A histidine juts from a helix of the target, the output domain-containing protein from Nitrosopumilus, between a glutamate and a greasy patch of leucine, valine and methionine. A 65-residue minibinder was set against this site. Every structure and binding effect here is a prediction model's educated guess, and none was measured.

Target: MSESYDEYRELVAVAVEHALLVMGKLEFHKIQSVLHERYGITTANSLDNPEYLKNILRDYFGNSYQDILDTIYQVIDDKKDVKVIKDFLYVMGT

Starting design, the first running best: MKPIEFFTREELLRIMDEAADQQEAYLRENGIPPEETIHNPELRAFFANMRELLLEEAAREKAAQ

Predicted complex (target, then binder):
């Protein structure tokens, strides 16, 4: 039984927001600010705009980007095979 | 049970924000620069464990209501 797109968007948003808060509150708010200023979005829209999110996170975190991805993978866990989430993760990992 | 299956998003963000406050307090109390977490995977793992304990505690409190 599949879940709605909105449920997947919420899962991905939580995963991204958690991974950023692991880095720190300053990092969380900085990424929100850059997403808003550059693209008019927030981390809540992460599923919809993986390329924008990837570019900002790679630029800001550099070599630590992989650790952010690992946290996102951990939170998403058994939903990683859902088509829309799998596509999101592919973009984030390439 | 995974946190996302037990908590709403709002509850999770509140708990994660509380954990971030504890992280900041730990860094301050130990004289660790705030940005060190970005570069130090062992420190991130330490804070991940702290988050796990907070989530377990919140889950027990919610289940007891």
């Amino acid at each position: 039984m599949s879940e709605s797109y909105d449920e997947y968007r919420e899962l991905v948003a939580v995963a991204v927001e958690h991974a950023l808060l692991v880095m720190g509150k300053l990092e969380f708010h900085k990424i929100q600010s850059v997403l808003h200023e550059r693209y008019g979005i927030t981390t809540a829209n992460s599923l919809d705009n993986p390329e924008y999110l990837k570019n900002i996170l790679r630029d800001y975190f550099g070599n630590s980007y992989q650790d952010i991805l690992d946290t996102i993978y951990q939170v998403i866990d058994d939903k990683k095979d859902v088509k829309v989430i799998k596509d999101f993760l592919y973009v984030m990992g390439t | 049970m995974k946190p996302i299956e037990f908590f709403t998003r709002e509850e999770l963000l509140r708990i994660m924000d509380e954990a971030a406050d504890q992280q900041e307090a730990y860094l301050r109390e130990n004289g660790i620069p705030p940005e060190e977490t970005i570069h130090n995977p062992e420190l991130r793992a330490f804070f991940a464990n702290m988050r796990e304990l907070l989530l377990e505690e919140a889950a027990r409190e919610k289940a007891a209501q």

Substitutions always name binder residues, and the partners they touch belong to the target.

## Variant 1

In Arg9→Ser + Gln23→Ile + Ile38→Ser, the arginine had formed a salt bridge with Glu17, the glutamine had hydrogen-bonded to Val22's backbone, and the isoleucine had rested on Glu27. With these substitutions, the binder was predicted to bind far less avidly. No reliable pose emerged, perhaps because two polar links disappeared together.

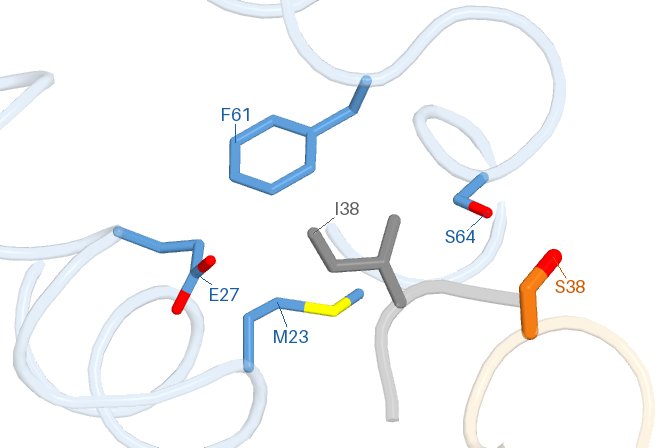
Ile38→Ser overlaid on the earlier pose, with the old side chain gray, the new one orange, and target Met23, Glu27 and Ser64 blue. These views use one predicted model apiece and draw its polar contacts as dashes; the text follows the consensus of the predictions, so the two can differ.

## Variant 2

Lys2→Glu + Ile4→Leu + Gln23→His replaced the partners of Asp77, Leu11 and Val22's backbone, respectively. This variant was predicted to badly underperform the running best. Its placement was uncertain, but a glutamate facing Asp77 would plausibly turn a salt bridge into repulsion.

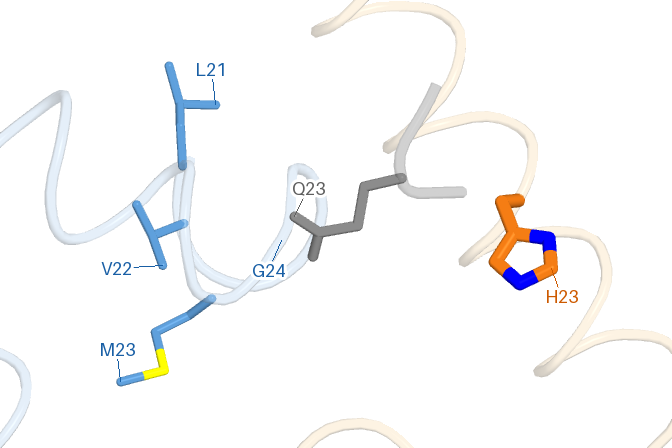
Gln23→His overlaid on the earlier pose, near target Val22 and Met23.

## Variant 3

Before Met16→Leu + Ala20→Trp + Asp21→Gln + Ile38→Lys, Met16 had touched His18, Ala20 and Asp21 had met Lys25, and Ile38 had touched Glu27. The combination was computed to be strongly affinity-reducing. The model could not place it convincingly. Tryptophan may have crowded Lys25 just as that lysine lost an acidic partner.

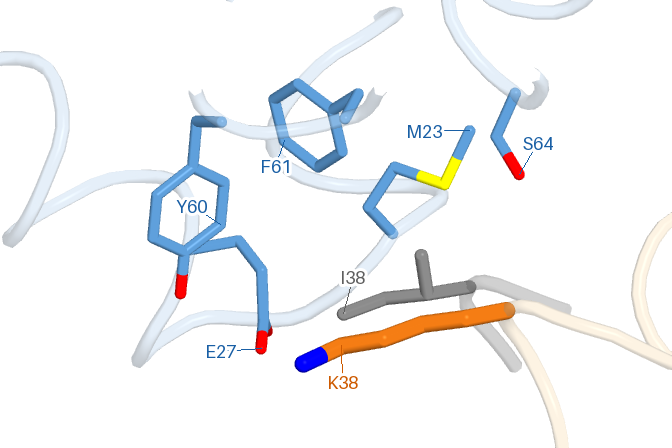
Ile38→Lys overlaid on the earlier pose, near target Glu27 and Phe61.

## Variant 4

Lys2→Val + Ile4→Leu + Leu12→Phe + Ala20→Leu altered a salt bridge to Asp77, packing against Leu11, a glancing contact with Val14 and packing against Lys25. Binding was predicted to be much weaker, with no dependable pose. A lost charge pair and added bulk were both possible causes.

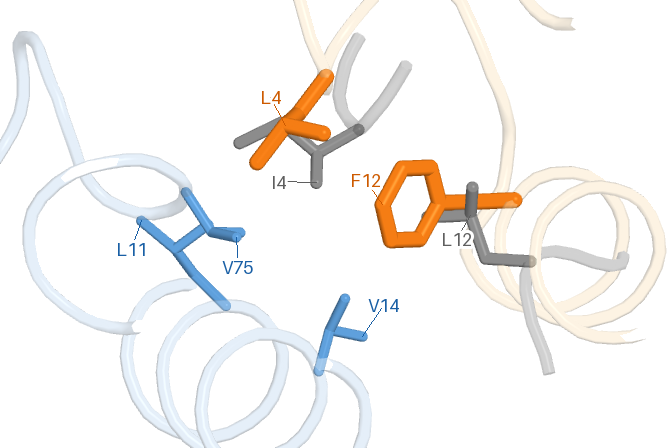
Ile4→Leu and Leu12→Phe near target Leu11, Val14 and Val75.

## Variant 5

Ala20→Val + Ile38→Asn + Arg44→Tyr changed the neighbours of Lys25 and Glu27, along with an arginine that lay across Val22 and Met23 and paired with Asp67. The variant was expected to trail the running best by far, and its docking was unresolved. Tyrosine could not supply arginine's charge, which may have mattered.

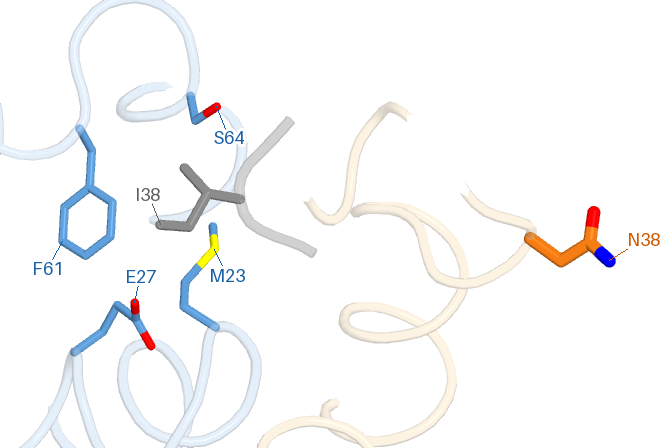
Ile38→Asn overlaid on the earlier pose, near target Glu27 and Ser64.

## Variant 6

In Arg9→Gln + Gln23→Leu + Glu24→Met + Arg51→Leu, the original residues had paired with Glu17, bonded to Val22's backbone, brushed Lys25 and bonded to Leu21's backbone. Predicted affinity fell sharply, and no trustworthy complex formed. Leucine side chains cannot hydrogen-bond, so the target's backbone groups may have gone unsatisfied.

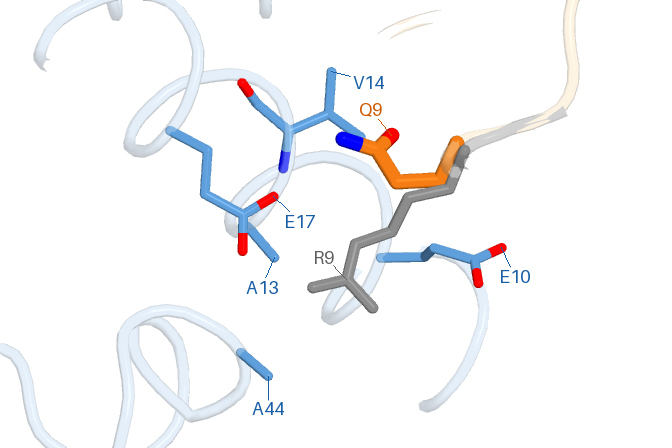
Arg9→Gln overlaid on the earlier pose, near target Glu10, Val14 and Glu17.

## Variant 7

Before Glu5→Gln + Thr37→Val + Arg51→His, the glutamate had sat near the like-charged Asp78, the threonine on Met23, and the arginine against Leu21's backbone and Val22. With these substitutions, the binder was predicted to bind far more avidly, and it became the running best.

Gln5 only grazed Asp78, Val37 stayed on Met23, and His51 kept Val22 while giving up the backbone bond. Elsewhere, the binder's Lys2 bonded to Gln74's backbone, Ile4 reached Val75 and Met16 reached Leu21. Relieving repulsion and giving Met23 a nonpolar partner both made chemical sense, though neither was tested alone.

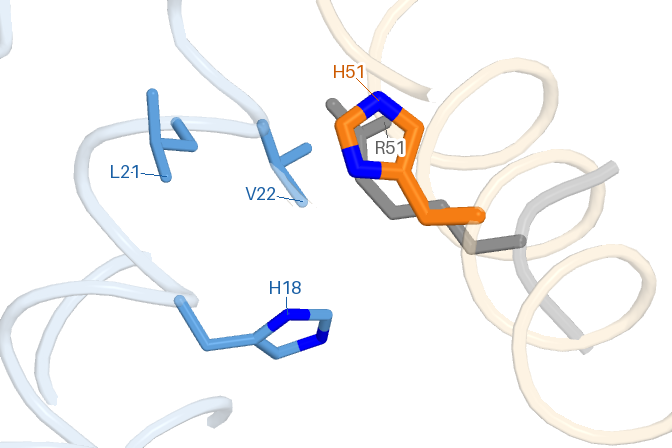
Arg51→His beside target His18, Leu21 and Val22.

## Variant 8

Arg9→Val + Asp21→Ser + Val37→Tyr + His51→Leu replaced the salt-bridge partners of Glu17 and Lys25 and residues resting on Met23 and Val22. The variant was predicted to fall far short of the running best. It found no convincing position, possibly because two charge pairs vanished while a large ring arrived beside Met23.

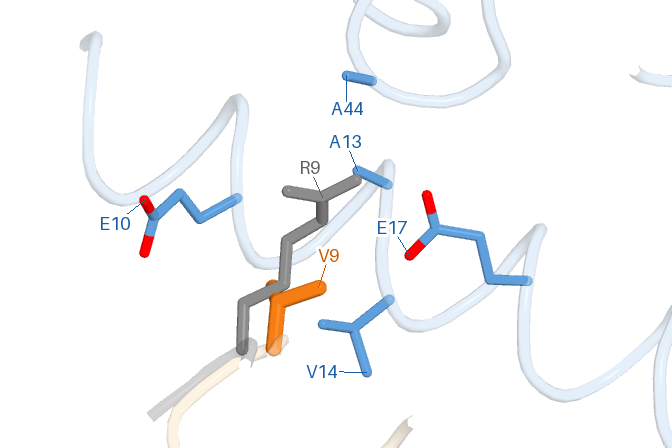
Arg9→Val overlaid on the earlier pose, near target Val14 and Glu17.

## Variant 9

In Ile4→Val + Met16→Asn + Ile38→Thr, the old side chains had covered Val14 and Val75, His18 and Leu21, and Glu27, respectively. The set was modelled as strongly affinity-reducing, without a reliable pose. Trimming three hydrophobic residues may have left this design too little packing.

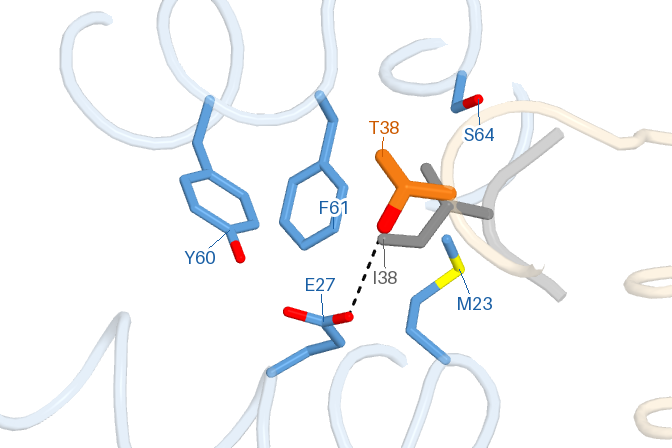
Ile38→Thr near target Met23, Glu27 and Ser64.

## Variant 10

Ile4→Val + Met16→Asn + Asn40→Asp repeated two of those substitutions and changed a loop residue with no lasting target contact. Binding was again predicted to be much weaker, and the pose uncertain. Suspicion fell on the shared pair, at least in this background.

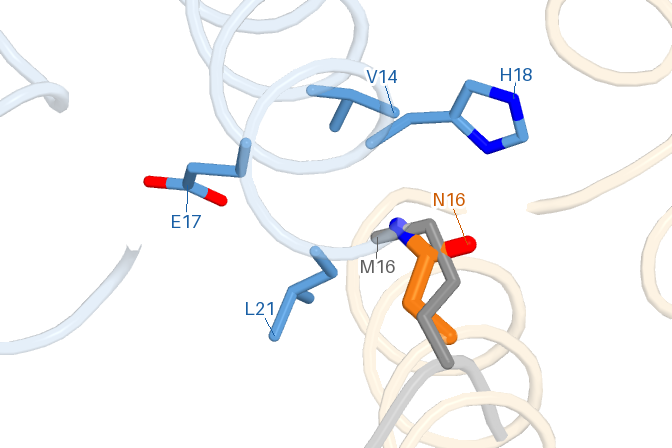
Met16→Asn near target His18 and Leu21.

## Variant 11

Ile4→Val + Asp17→Met shortened the residue on Val14 and Val75 and removed a salt bridge to Lys25. This variant was expected to outbind the running best, and took its place.

Val4 made only light contacts, but Met17 lay against Leu21, Lys25 and Phe28, and the binder's Leu13 also reached Phe28. A flexible hydrophobic chain probably suited this patch, including lysine's hydrocarbon stem, although the two substitutions were not separated.

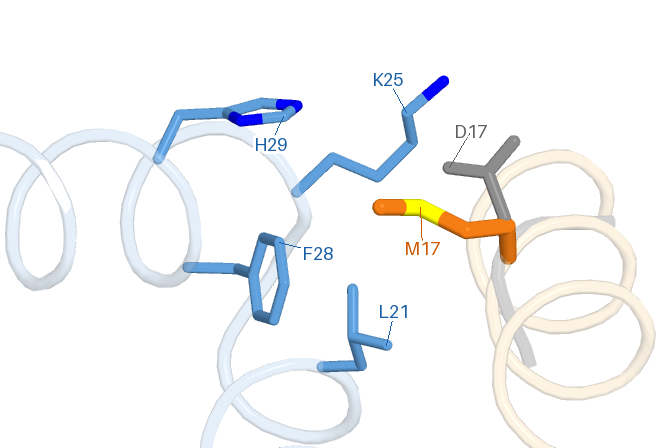
Asp17→Met beside target Leu21, Lys25 and Phe28.

## Variant 12

Glu24→Asp + Val37→Phe changed residues lying against Lys25 and Met23. The pair was computed to reduce affinity greatly. Asp24 scarcely reached Lys25, while Phe37 touched Val22 as well as Met23. Farther away, the binder's Arg9 lost Glu10 and Ala44, and Met16 lost Glu17. The larger ring may have levered the binder out of position.

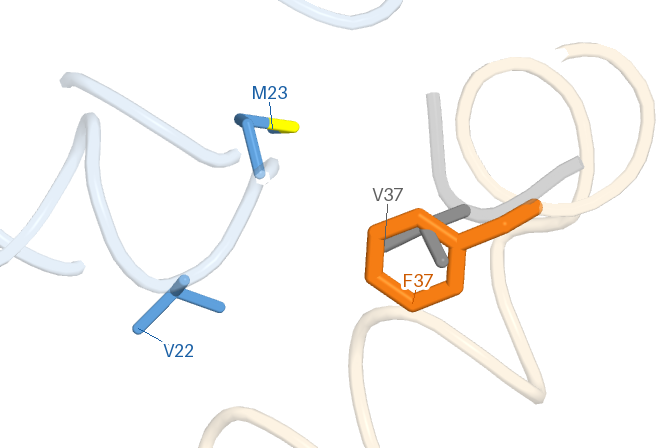
Val37→Phe beside target Val22 and Met23.

## Variant 13

Before Leu12→Ala + Met16→Asn + Ile38→Thr + Ala48→Asn, Leu12 had touched Val14, Met16 had spanned Glu17, His18 and Leu21, Ile38 had touched Glu27, and Ala48 had touched Val22. With these substitutions, the binder was predicted to bind more avidly, and it became the running best.

Asn16 and Asn48 both hydrogen-bonded to His18, whose ring has two nitrogens available for such bonds. Ala12 still touched Val14, and Thr38 packed against Met23 while keeping the backbone bond to Ser64. The binder's Arg9 gained a backbone bond to Glu10.

Asn16 and Thr38 had both appeared in variant 9, so context evidently mattered. Perhaps Met17 now covered Leu21, freeing position 16 for a polar role alongside Asn48.

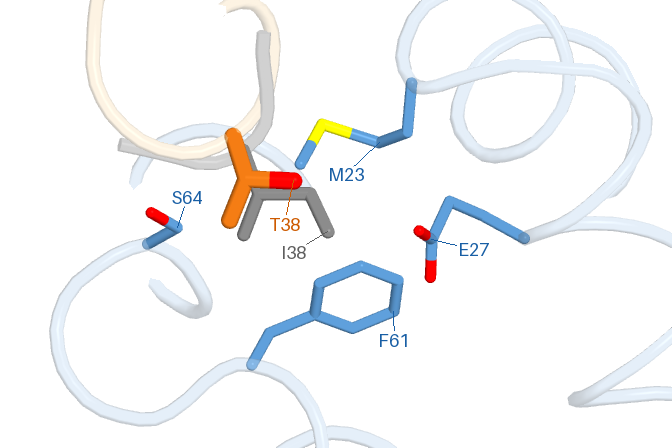
Ile38→Thr beside target Met23, Glu27 and Ser64.

## Variant 14

In Arg9→Gln + Ala20→Ser + Glu24→Asp, the arginine had contacted Glu10, Val14 and Ala44 and paired with Glu17, while the other two lay against Lys25. The variant was predicted to underperform the running best. Gln9 hydrogen-bonded to Glu17 but lost the salt bridge, the Glu10 backbone bond and Ala44. Ser20 retained Lys25, which Asp24 only skimmed. Lost charge and shorter reach were plausible causes.

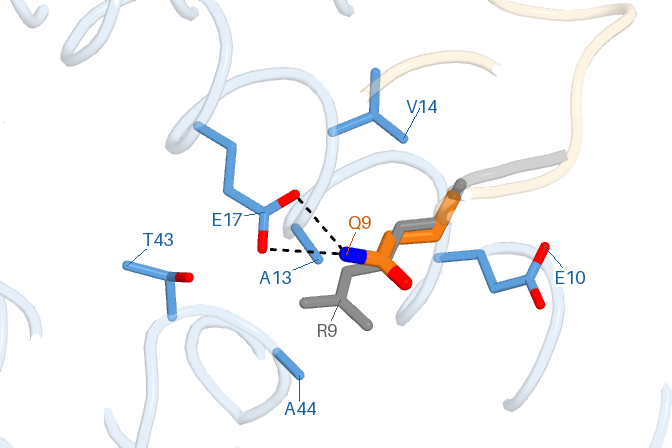
Arg9→Gln beside target Glu10, Val14, Glu17 and Ala44.

## Variant 15

Arg9→Glu + Leu13→Arg + Met17→Lys + Asn48→His replaced Glu17's salt-bridge partner, both residues on Phe28, and one hydrogen-bond partner of His18. Computed affinity dropped steeply, and no credible pose remained. Glu9 would probably repel Glu17, while the new positive charges would suit the Phe28 and Lys25 patch poorly.

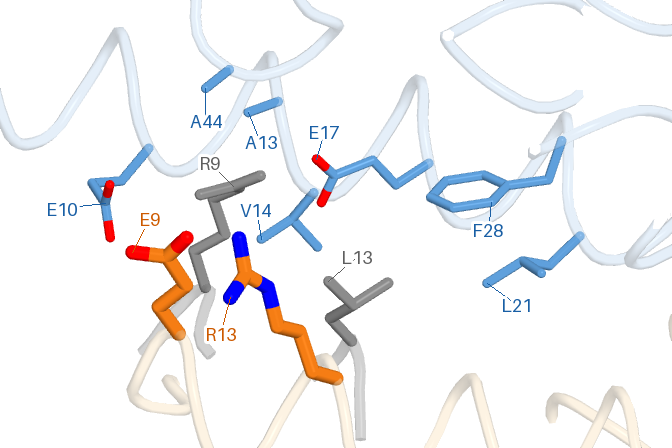
Arg9→Glu and Leu13→Arg overlaid on the earlier pose, near target Glu17 and Phe28.

## Variant 16

Arg9→Lys + Glu24→Gln + His51→Asn + Leu55→His changed residues that had paired with Glu17, leaned on Lys25, covered Leu21 and Val22, and grazed His18. The binder was predicted to bind far less avidly, with no dependable placement. Lysine kept the charge but lacked arginine's broad hydrogen-bonding tip, though any of the four could have been responsible.

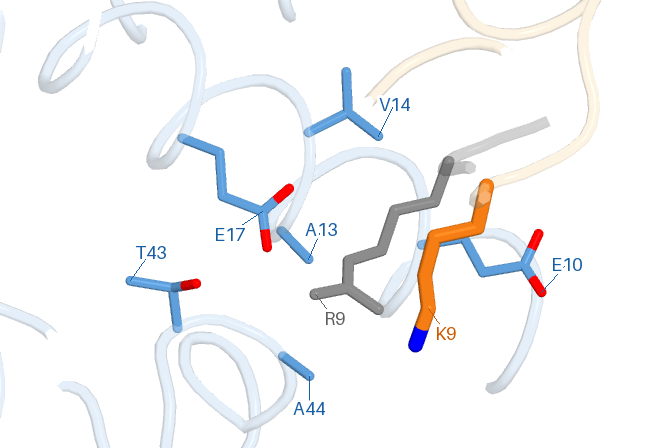
Arg9→Lys near target Glu10, Val14 and Glu17.

## What the predictions favored

The overall best was variant 13, which also carried the substitutions of variants 7 and 11. Its modelled interface was confident, and its predicted binding far exceeded the starting design's.

Final design: MKPVQFFTREEALRINMEAADQQEAYLRENGIPPEEVTHNPELRAFFNNMHELLLEEAAREKAAQ

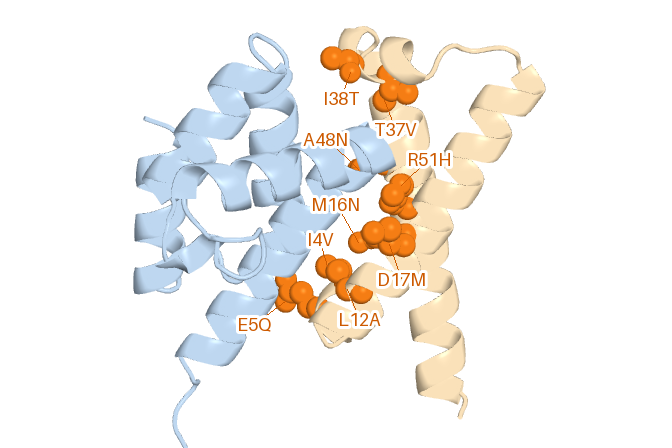
The final complex, with the target pale blue, the binder pale orange, and side chains differing from the start as orange spheres.

The predictions favored a binder that gave the target's His18 hydrogen-bond partners, here Asn16 and Asn48, and surrounded them with well-fitted packing. Hydrophobic Leu13 and Met17 covered the target's Phe28, and His51 covered Leu21 and Val22. Compact Val37 and Thr38 suited Met23, as Val4 and Ala12 suited Val14.

Around this packing, the favored design paired the binder's Arg9 with Glu17, Asp21 with Lys25 and Arg44 with Asp67. Neutral Gln5 bonded to the target's Asp78, and Gln23 to Val22's backbone.

Because substitutions always came in groups, the warnings were tentative. The predictions disfavored replacing Arg9, placing acids near the target's Glu17, Asp77 or Asp78, putting positive charges at binder positions 13 and 17, shortening Glu24, and adding bulk at position 20 or an aromatic ring at position 37.